# Designing a minibinder against a DUF1572 family protein

The target is a DUF1572 family protein from a Saprospiraceae bacterium.

Target sequence: MGKDTHIIQEIVNEFRRRVIHESIQRIKTCLNMVDESKLWFRQNDEVNSIGNLILHLDGNARQWVFSGIGNVPDKRDRSSEFIPDQNITKDKLSFILNNLEDDLENFFSSTELGTLTDKRKVQVFEETGISILIHVIEHFSYHTGQITLLTKLFTGMPTNYYGGLNLDIYE

Starting binder sequence: SDELEREIGEAVIGLIRAMNQGNKAQQRAEARAAMRLGVTRDQAREKAREKYGDDLDDEEVEQVVNQIMRRVERAAEEEAAQ

Predicted complex (target, then binder):
Amino acid sequence: MGKDTHIIQEIVNEFRRRVIHESIQRIKTCLNMVDESKLWFRQNDEVNSIGNLILHLDGNARQWVFSGIGNVPDKRDRSSEFIPDQNITKDKLSFILNNLEDDLENFFSSTELGTLTDKRKVQVFEETGISILIHVIEHFSYHTGQITLLTKLFTGMPTNYYGGLNLDIYE
Amino acid sequence: SDELEREIGEAVIGLIRAMNQGNKAQQRAEARAAMRLGVTRDQAREKAREKYGDDLDDEEVEQVVNQIMRRVERAAEEEAAQ
């Protein structure tokens, strides 16, 4: 199955690019930009703080990837991800993101994935391994956008994710 | 020497900062510097404890040490492959 192995590798490479190389690093950029006093701030009860969004992304990724694909026991406490915790500092959130990044890299380098087309249970859903990877990519992109917006609102500064690139070149 | 220990400490702290800033190019540069200085796990642990203080417990600090040493080891592998 050389064709199937190549396709799975390309999907994994895209996951690494979007989640590990882009989204996690962009979240770190935002976290570094904001003041400690803003980590848990919520404009109102309908808006999640930057800190809660980071906890939520970590919990979701570990549940969907490690438990959903890797069969690691699911120990996620989702409700705690939405409770502000002033004892969690910027340094602790940086550790959480670095730890997630390393655990994701180790997972894909050491885990036999198979074809990822069978369905398995994750959270309250039934998903293929491919749909799990896509879900996590989408989920990170969605919340990275929210974190980016909040960062710009708090700082008034650009995040410069494409710094130095000219995106208007078509020739 | 005291000067070498100071250089090692600065390289470890620089790597931690680069990891926290989301700057992969700077991480590679700092990891290479730490690799060339011969940074050990004990030296990484000392600086990780100094950086994080009470924010991380001992097990979490050890995870930071693992993160540091993986990057140092990768830098050594990359240099050997050139």

All structures and outcomes here are computational predictions, and none has been tested experimentally.

## Trial 1: p.Gly22Leu

The mutation p.Gly22Leu makes predicted affinity much lower than that of the starting design. The binder's Gly22 sits in a loop, grazing target Gln25 and Lys28, and with leucine there the binder has no reliable modelled placement. Glycine needs little room and allows unusual backbone angles, so a bulky replacement may crowd the target or strain the loop.

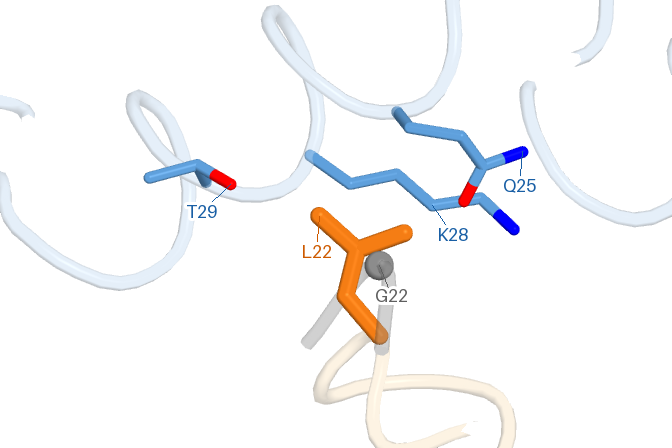
The p.Gly22Leu site with target Gln25, Lys28 and Thr29, showing the old residue in gray, the new one in orange and target residues in blue. The close-ups each come from a single predicted structure, whose polar contacts are dashed; some don't hold up in repeat predictions, and the text doesn't count them.

## Trial 2: p.Glu60Val

With p.Glu60Val, computed binding goes down sharply. Glu60, in the binder's fourth helix, forms a salt bridge with target Lys92 and rests against target Phe95. Valine is short and uncharged, and the complex no longer takes a well-defined shape, perhaps for want of that charge pair.

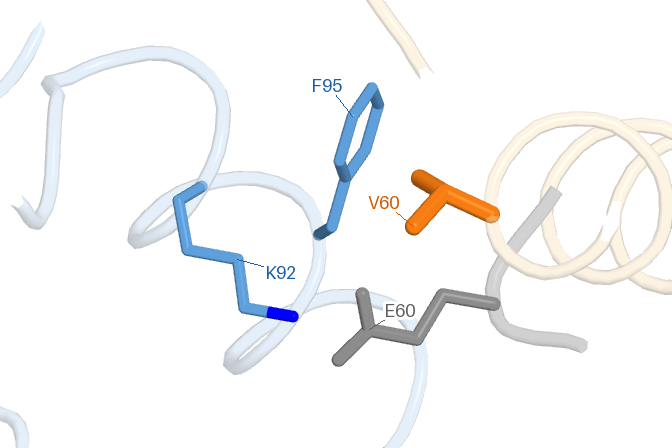
Binder mutation p.Glu60Val beside target Lys92 and Phe95.

## Trial 3: p.Glu60Asn

Under p.Glu60Asn, the modelled interaction gets much weaker. Asparagine keeps the contact with target Phe95 but loses the salt bridge to target Lys92. A short, neutral amide appears to be a poor substitute for glutamate's charge and reach.

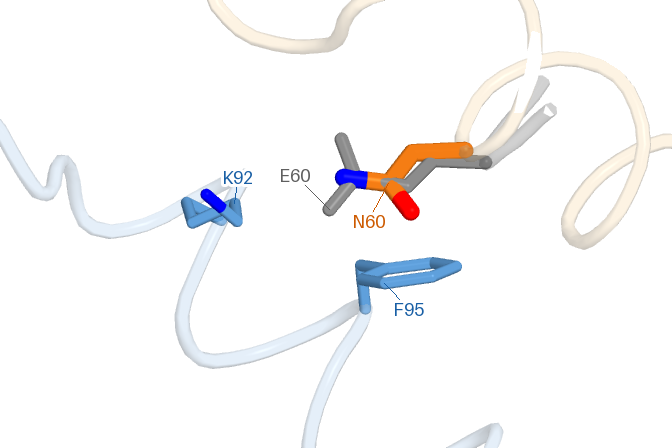
Binder mutation p.Glu60Asn with target Lys92 and Phe95.

## Trial 4: p.Lys51Tyr, p.Asp55Trp and p.Glu60Asp

Together, p.Lys51Tyr, p.Asp55Trp and p.Glu60Asp greatly reduce predicted binding. In the running best, Lys51 in the third helix pairs with target Asp91, the loop residue Asp55 hydrogen-bonds to target Thr89, and Glu60 pairs with target Lys92. The variant's position on the target is uncertain. Aspartate preserves the charge at position 60 with less reach, but its effect cannot be separated from those of the new aromatic rings.

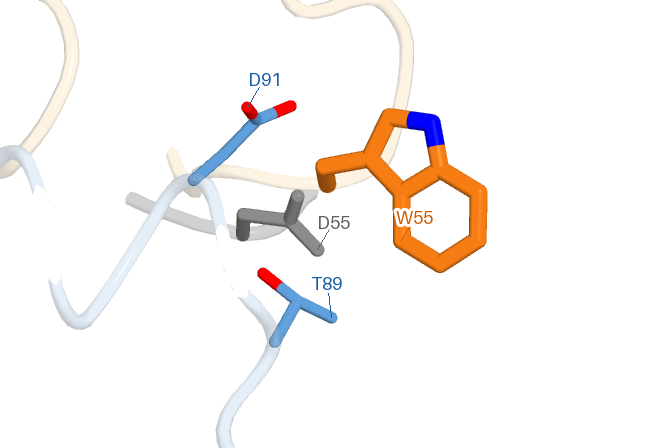
Binder mutation p.Asp55Trp near target Thr89 and Asp91.

## Trial 5: p.Gln67Met

The mutation p.Gln67Met gives higher predicted affinity and becomes part of the running best. Gln67, in the binder's fourth helix, lies against target Asn98. Methionine keeps that contact and also reaches target Phe95, Asn99 and Asp102. Its flexible, nonpolar chain probably fits this helical surface more closely and costs less to remove from water than an amide.

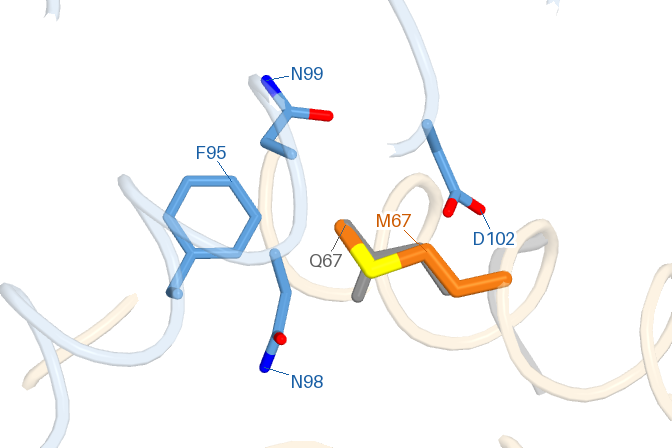
Binder mutation p.Gln67Met with target Phe95, Asn98, Asn99 and Asp102.

## Trial 6: p.Lys24Ala, p.Lys51Gln and p.Leu56Met

When p.Lys24Ala, p.Lys51Gln and p.Leu56Met are combined, computed binding falls steeply. Alanine at position 24, in the second helix, gives up a salt bridge to target Glu101 and contact with target Gln25. Gln51 only brushes target Asp91, with which lysine formed a salt bridge. In the loop, Met56 retains target Phe95 but loses Lys92, while binder Asp55 stops packing against target Thr89. Any of these losses could contribute.

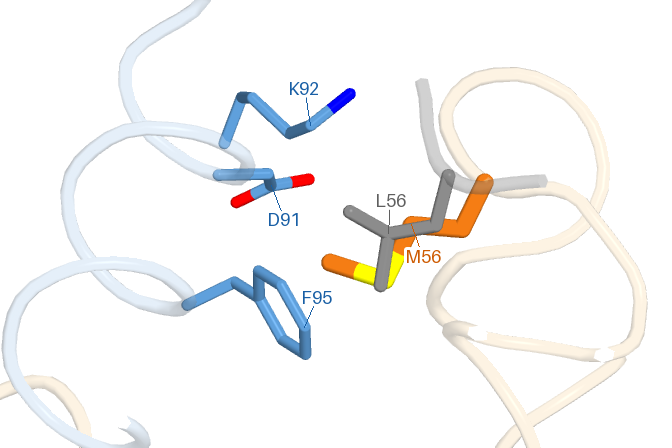
Binder mutation p.Leu56Met near target Asp91, Lys92 and Phe95.

## Trial 7: p.Glu60Tyr

Predicted affinity is far lower with p.Glu60Tyr. Tyrosine lies against both of glutamate's target partners, Lys92 and Phe95, but forms no salt bridge. Taken with the valine and asparagine results, this suggests that touching these residues is not enough and that the negative charge matters.

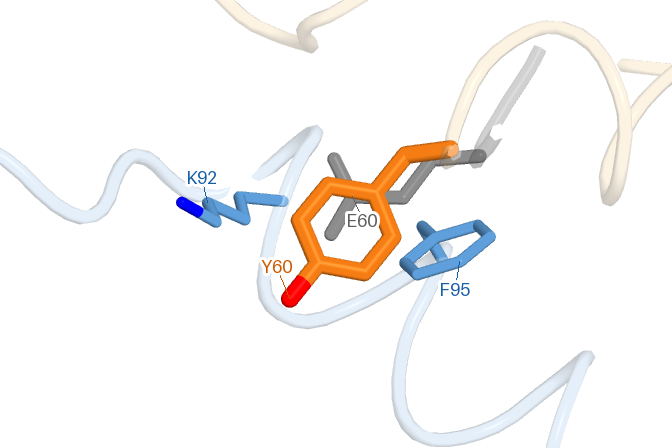
Binder mutation p.Glu60Tyr alongside target Lys92 and Phe95.

## Trial 8: p.Lys51Phe

With p.Lys51Phe, the modelled interaction gets stronger, and the running best now carries both Phe51 and Met67. The binder trades its salt bridge to target Asp91 for a ring packed against the same residue. An exposed charge pair may contribute little, because water competes for both partners, while a ring can cover more surface. The similar tyrosine in trial 4 came with other mutations, so it was never judged alone.

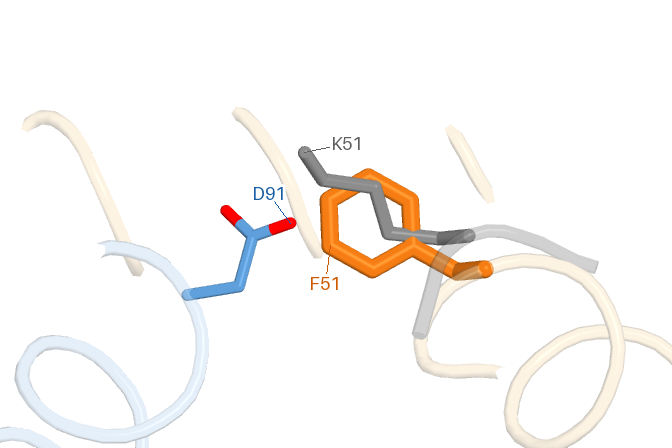
Binder mutation p.Lys51Phe next to target Asp91.

## Trial 9: p.Tyr52Val

The mutation p.Tyr52Val sends computed binding down by a wide margin. Tyr52, in the binder's third helix, spans target Asp91 and Phe95, whereas valine scarcely reaches Asp91. Binder Asp55 moves against target Asp91, binder Phe51 leaves it, and binder Met67 loses target Asp102. The large ring therefore seems to help seat the surrounding interface.

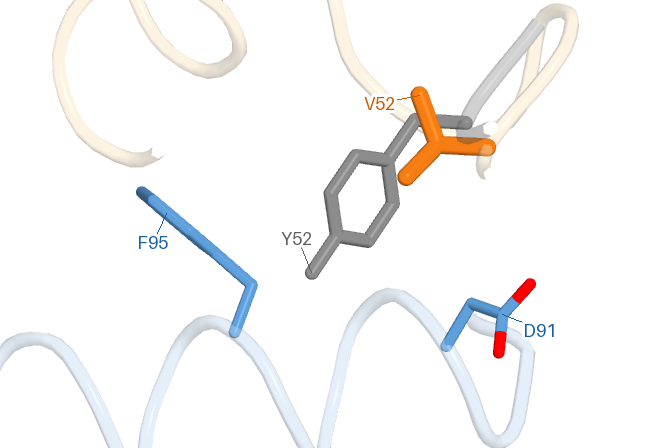
Binder mutation p.Tyr52Val with target Asp91 and Phe95.

## Trial 10: p.Gln21Tyr, p.Gly22Tyr and p.Tyr52Arg

Predicted binding is severely reduced by p.Gln21Tyr, p.Gly22Tyr and p.Tyr52Arg together. Gln21, at the end of the binder's first helix, only skims target Asn32, and Gly22 lies near target Gln25 and Lys28. The variant finds no dependable binding orientation. Enlarging Gly22 and removing the Tyr52 ring from target Asp91 and Phe95 both echo earlier losses, although neither is isolated here.

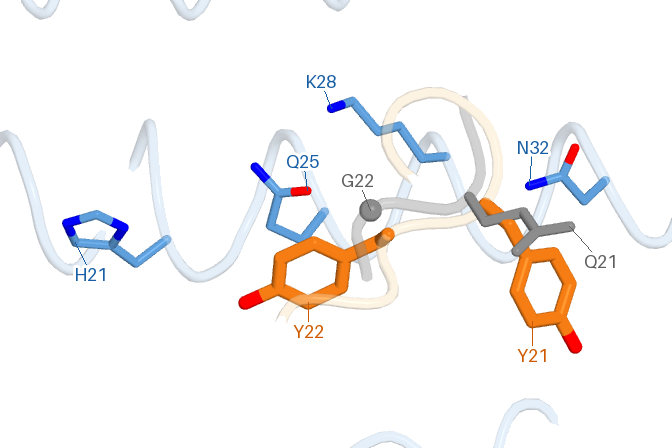
Binder mutations p.Gly22Tyr and p.Gln21Tyr near target His21, Gln25, Lys28 and Asn32.

## Trial 11: p.Gln21Asn, p.Glu60Leu and p.Met67Leu

The set p.Gln21Asn, p.Glu60Leu and p.Met67Leu makes the modelled interaction far weaker. Asn21 gains a backbone hydrogen bond to target Thr29, but Leu67 misses target Asn99, and Leu60 touches target Lys92 and Phe95 without a salt bridge. Other contacts rearrange, with binder Asn20 losing its backbone hydrogen bond to target Asn32. The missing charge at position 60 is a plausible cause, though not the only candidate.

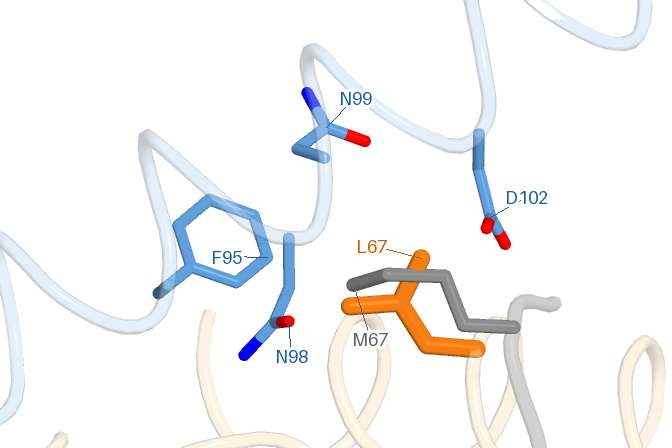
Binder mutation p.Met67Leu with target Phe95, Asn98, Asn99 and Asp102.

## Trial 12: p.Ala34Leu, p.Glu46Arg and p.Val64Ala

With p.Ala34Leu, p.Glu46Arg and p.Val64Ala, computed binding goes up, and all three enter the running best. Positions 34 and 46, in the second and third helices, have no lasting target contact before or after. In the fourth helix, Ala64 sits against target Phe95 as valine did, and binder Asp55 gains a backbone hydrogen bond to target Lys92. The smaller side chain may allow a closer fit, or the other mutations may stabilize the fold, but the contacts do not show which is responsible.

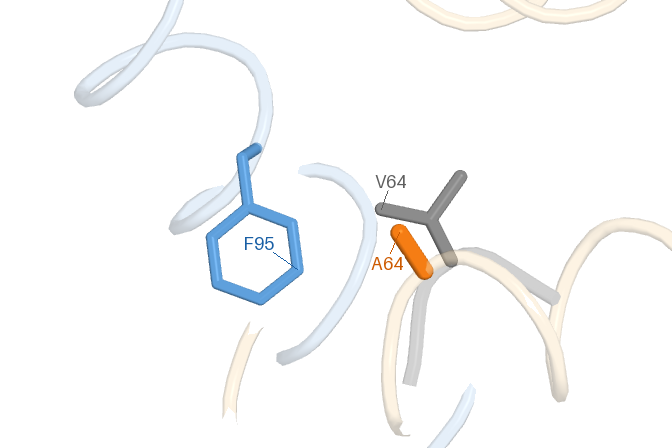
Binder mutation p.Val64Ala beside target Phe95.

## Trial 13: p.Gln21Leu

Predicted binding is essentially unchanged by p.Gln21Leu, which is not retained. Like glutamine, leucine makes only glancing contact with target Asn32, so its nonpolar surface probably has little to bury.

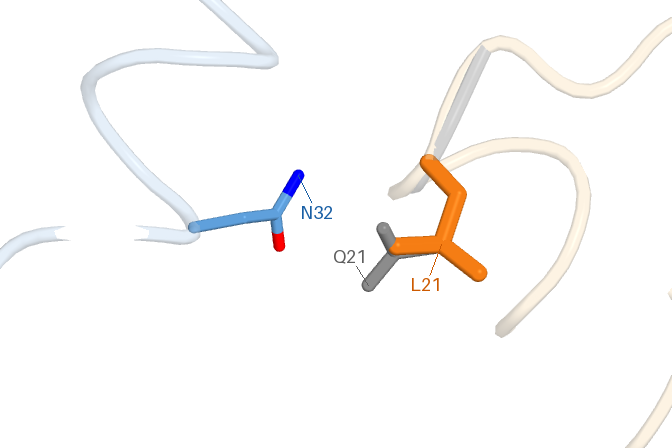
Binder mutation p.Gln21Leu near target Asn32.

## Trial 14: p.Asn20Phe

After p.Asn20Phe, predicted affinity is much lower. Asn20, in the binder's first helix, hydrogen-bonds to target Asn98, makes a backbone hydrogen bond with target Asn32 and rests on target Ser94. Phenylalanine keeps only the Ser94 contact. Its ring cannot replace the amide's hydrogen bonding, and its bulk may also displace the backbone.

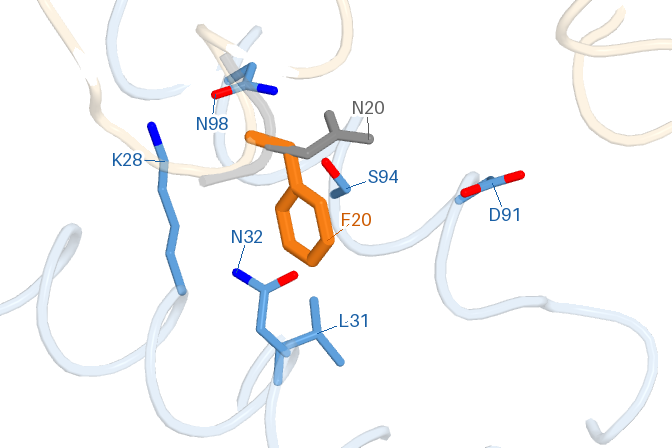
Binder mutation p.Asn20Phe among target Lys28, Leu31, Asn32, Asp91, Ser94 and Asn98.

## Trial 15: p.Gln21Arg

The mutation p.Gln21Arg leaves computed binding about level, and the running best keeps glutamine. Arginine also just grazes target Asn32. Since polar, nonpolar and charged residues perform alike here, this side chain probably faces mostly solvent.

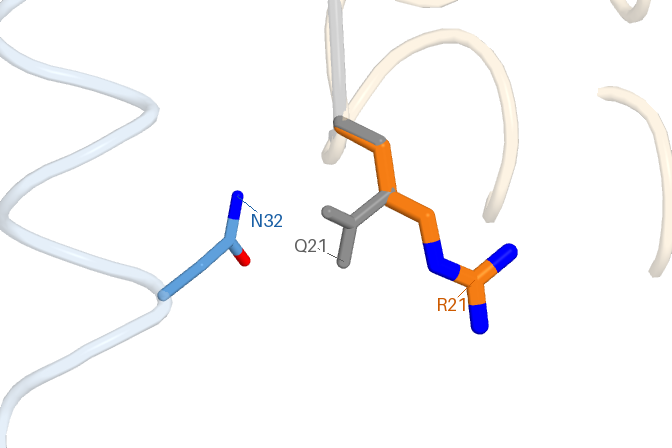
Binder mutation p.Gln21Arg near target Asn32.

## Trial 16: p.Glu60Leu, p.Ala64Gln and p.Arg71Ala

Combining p.Glu60Leu, p.Ala64Gln and p.Arg71Ala weakens the modelled interaction greatly. Leu60 and Gln64 both touch target Phe95, but the salt bridge to target Lys92 is gone. Ala71, farther along the fourth helix, loses arginine's salt bridge to target Asp102. Binder Gln63 also leaves target Phe95, and binder Asp55 shifts from target Thr89 toward Lys92. The lost charge pairs are likely contributors, though their shares are unknown.

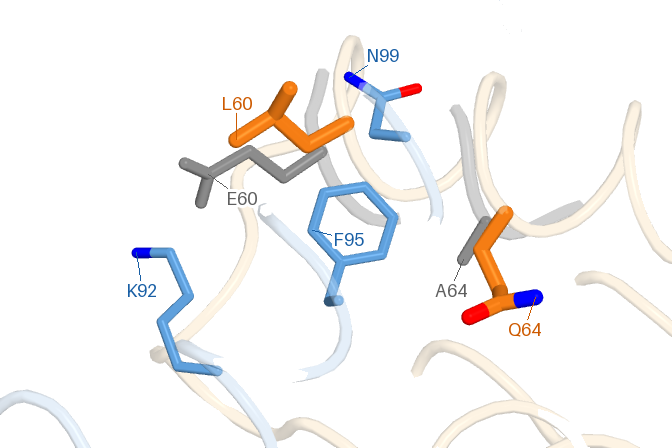
Binder mutations p.Glu60Leu and p.Ala64Gln with target Lys92, Phe95 and Asn99.

## The final design

The best design overall comes from trial 12 and carries p.Ala34Leu, p.Glu46Arg, p.Lys51Phe, p.Val64Ala and p.Gln67Met. Its predicted affinity is far higher than that of the starting design, and its interface is modelled with confidence.

Final binder sequence: SDELEREIGEAVIGLIRAMNQGNKAQQRAEARALMRLGVTRDQARRKAREFYGDDLDDEEVEQAVNMIMRRVERAAEEEAAQ

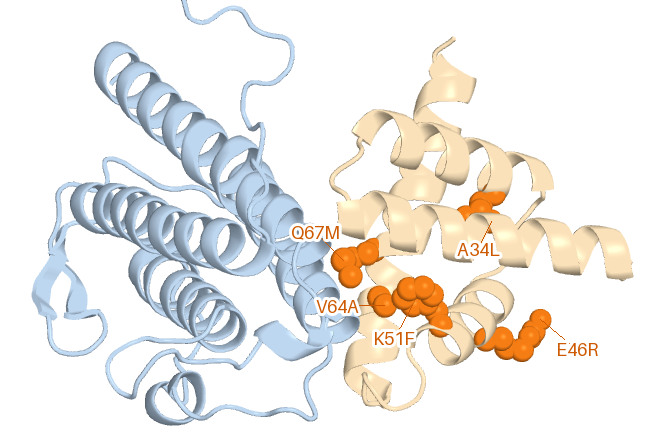
The final complex, with the target in pale blue, the binder in pale orange and side chains that differ from the start as orange spheres.

## What this target wants from a binder

The predictions favor a closely fitted, largely nonpolar surface around target Phe95, built from binder Tyr52, Leu56, Ala64 and Met67. Large rings suit positions 51 and 52 beside target Asp91, and flexible methionine suits position 67.

Polar contacts frame this patch. The best supported are binder Glu60 with target Lys92, and binder Asn20 with target Asn32 and Asn98. Binder Lys24, Asp55 and Arg71 engage target Glu101, Thr89 and Asp102, respectively, and seem worth keeping, although they were changed only in combinations. Position 21 tolerates varied chemistry.

The predictions argue against removing the negative charge at position 60, shrinking Tyr52, or placing bulky side chains at positions 20 and 22.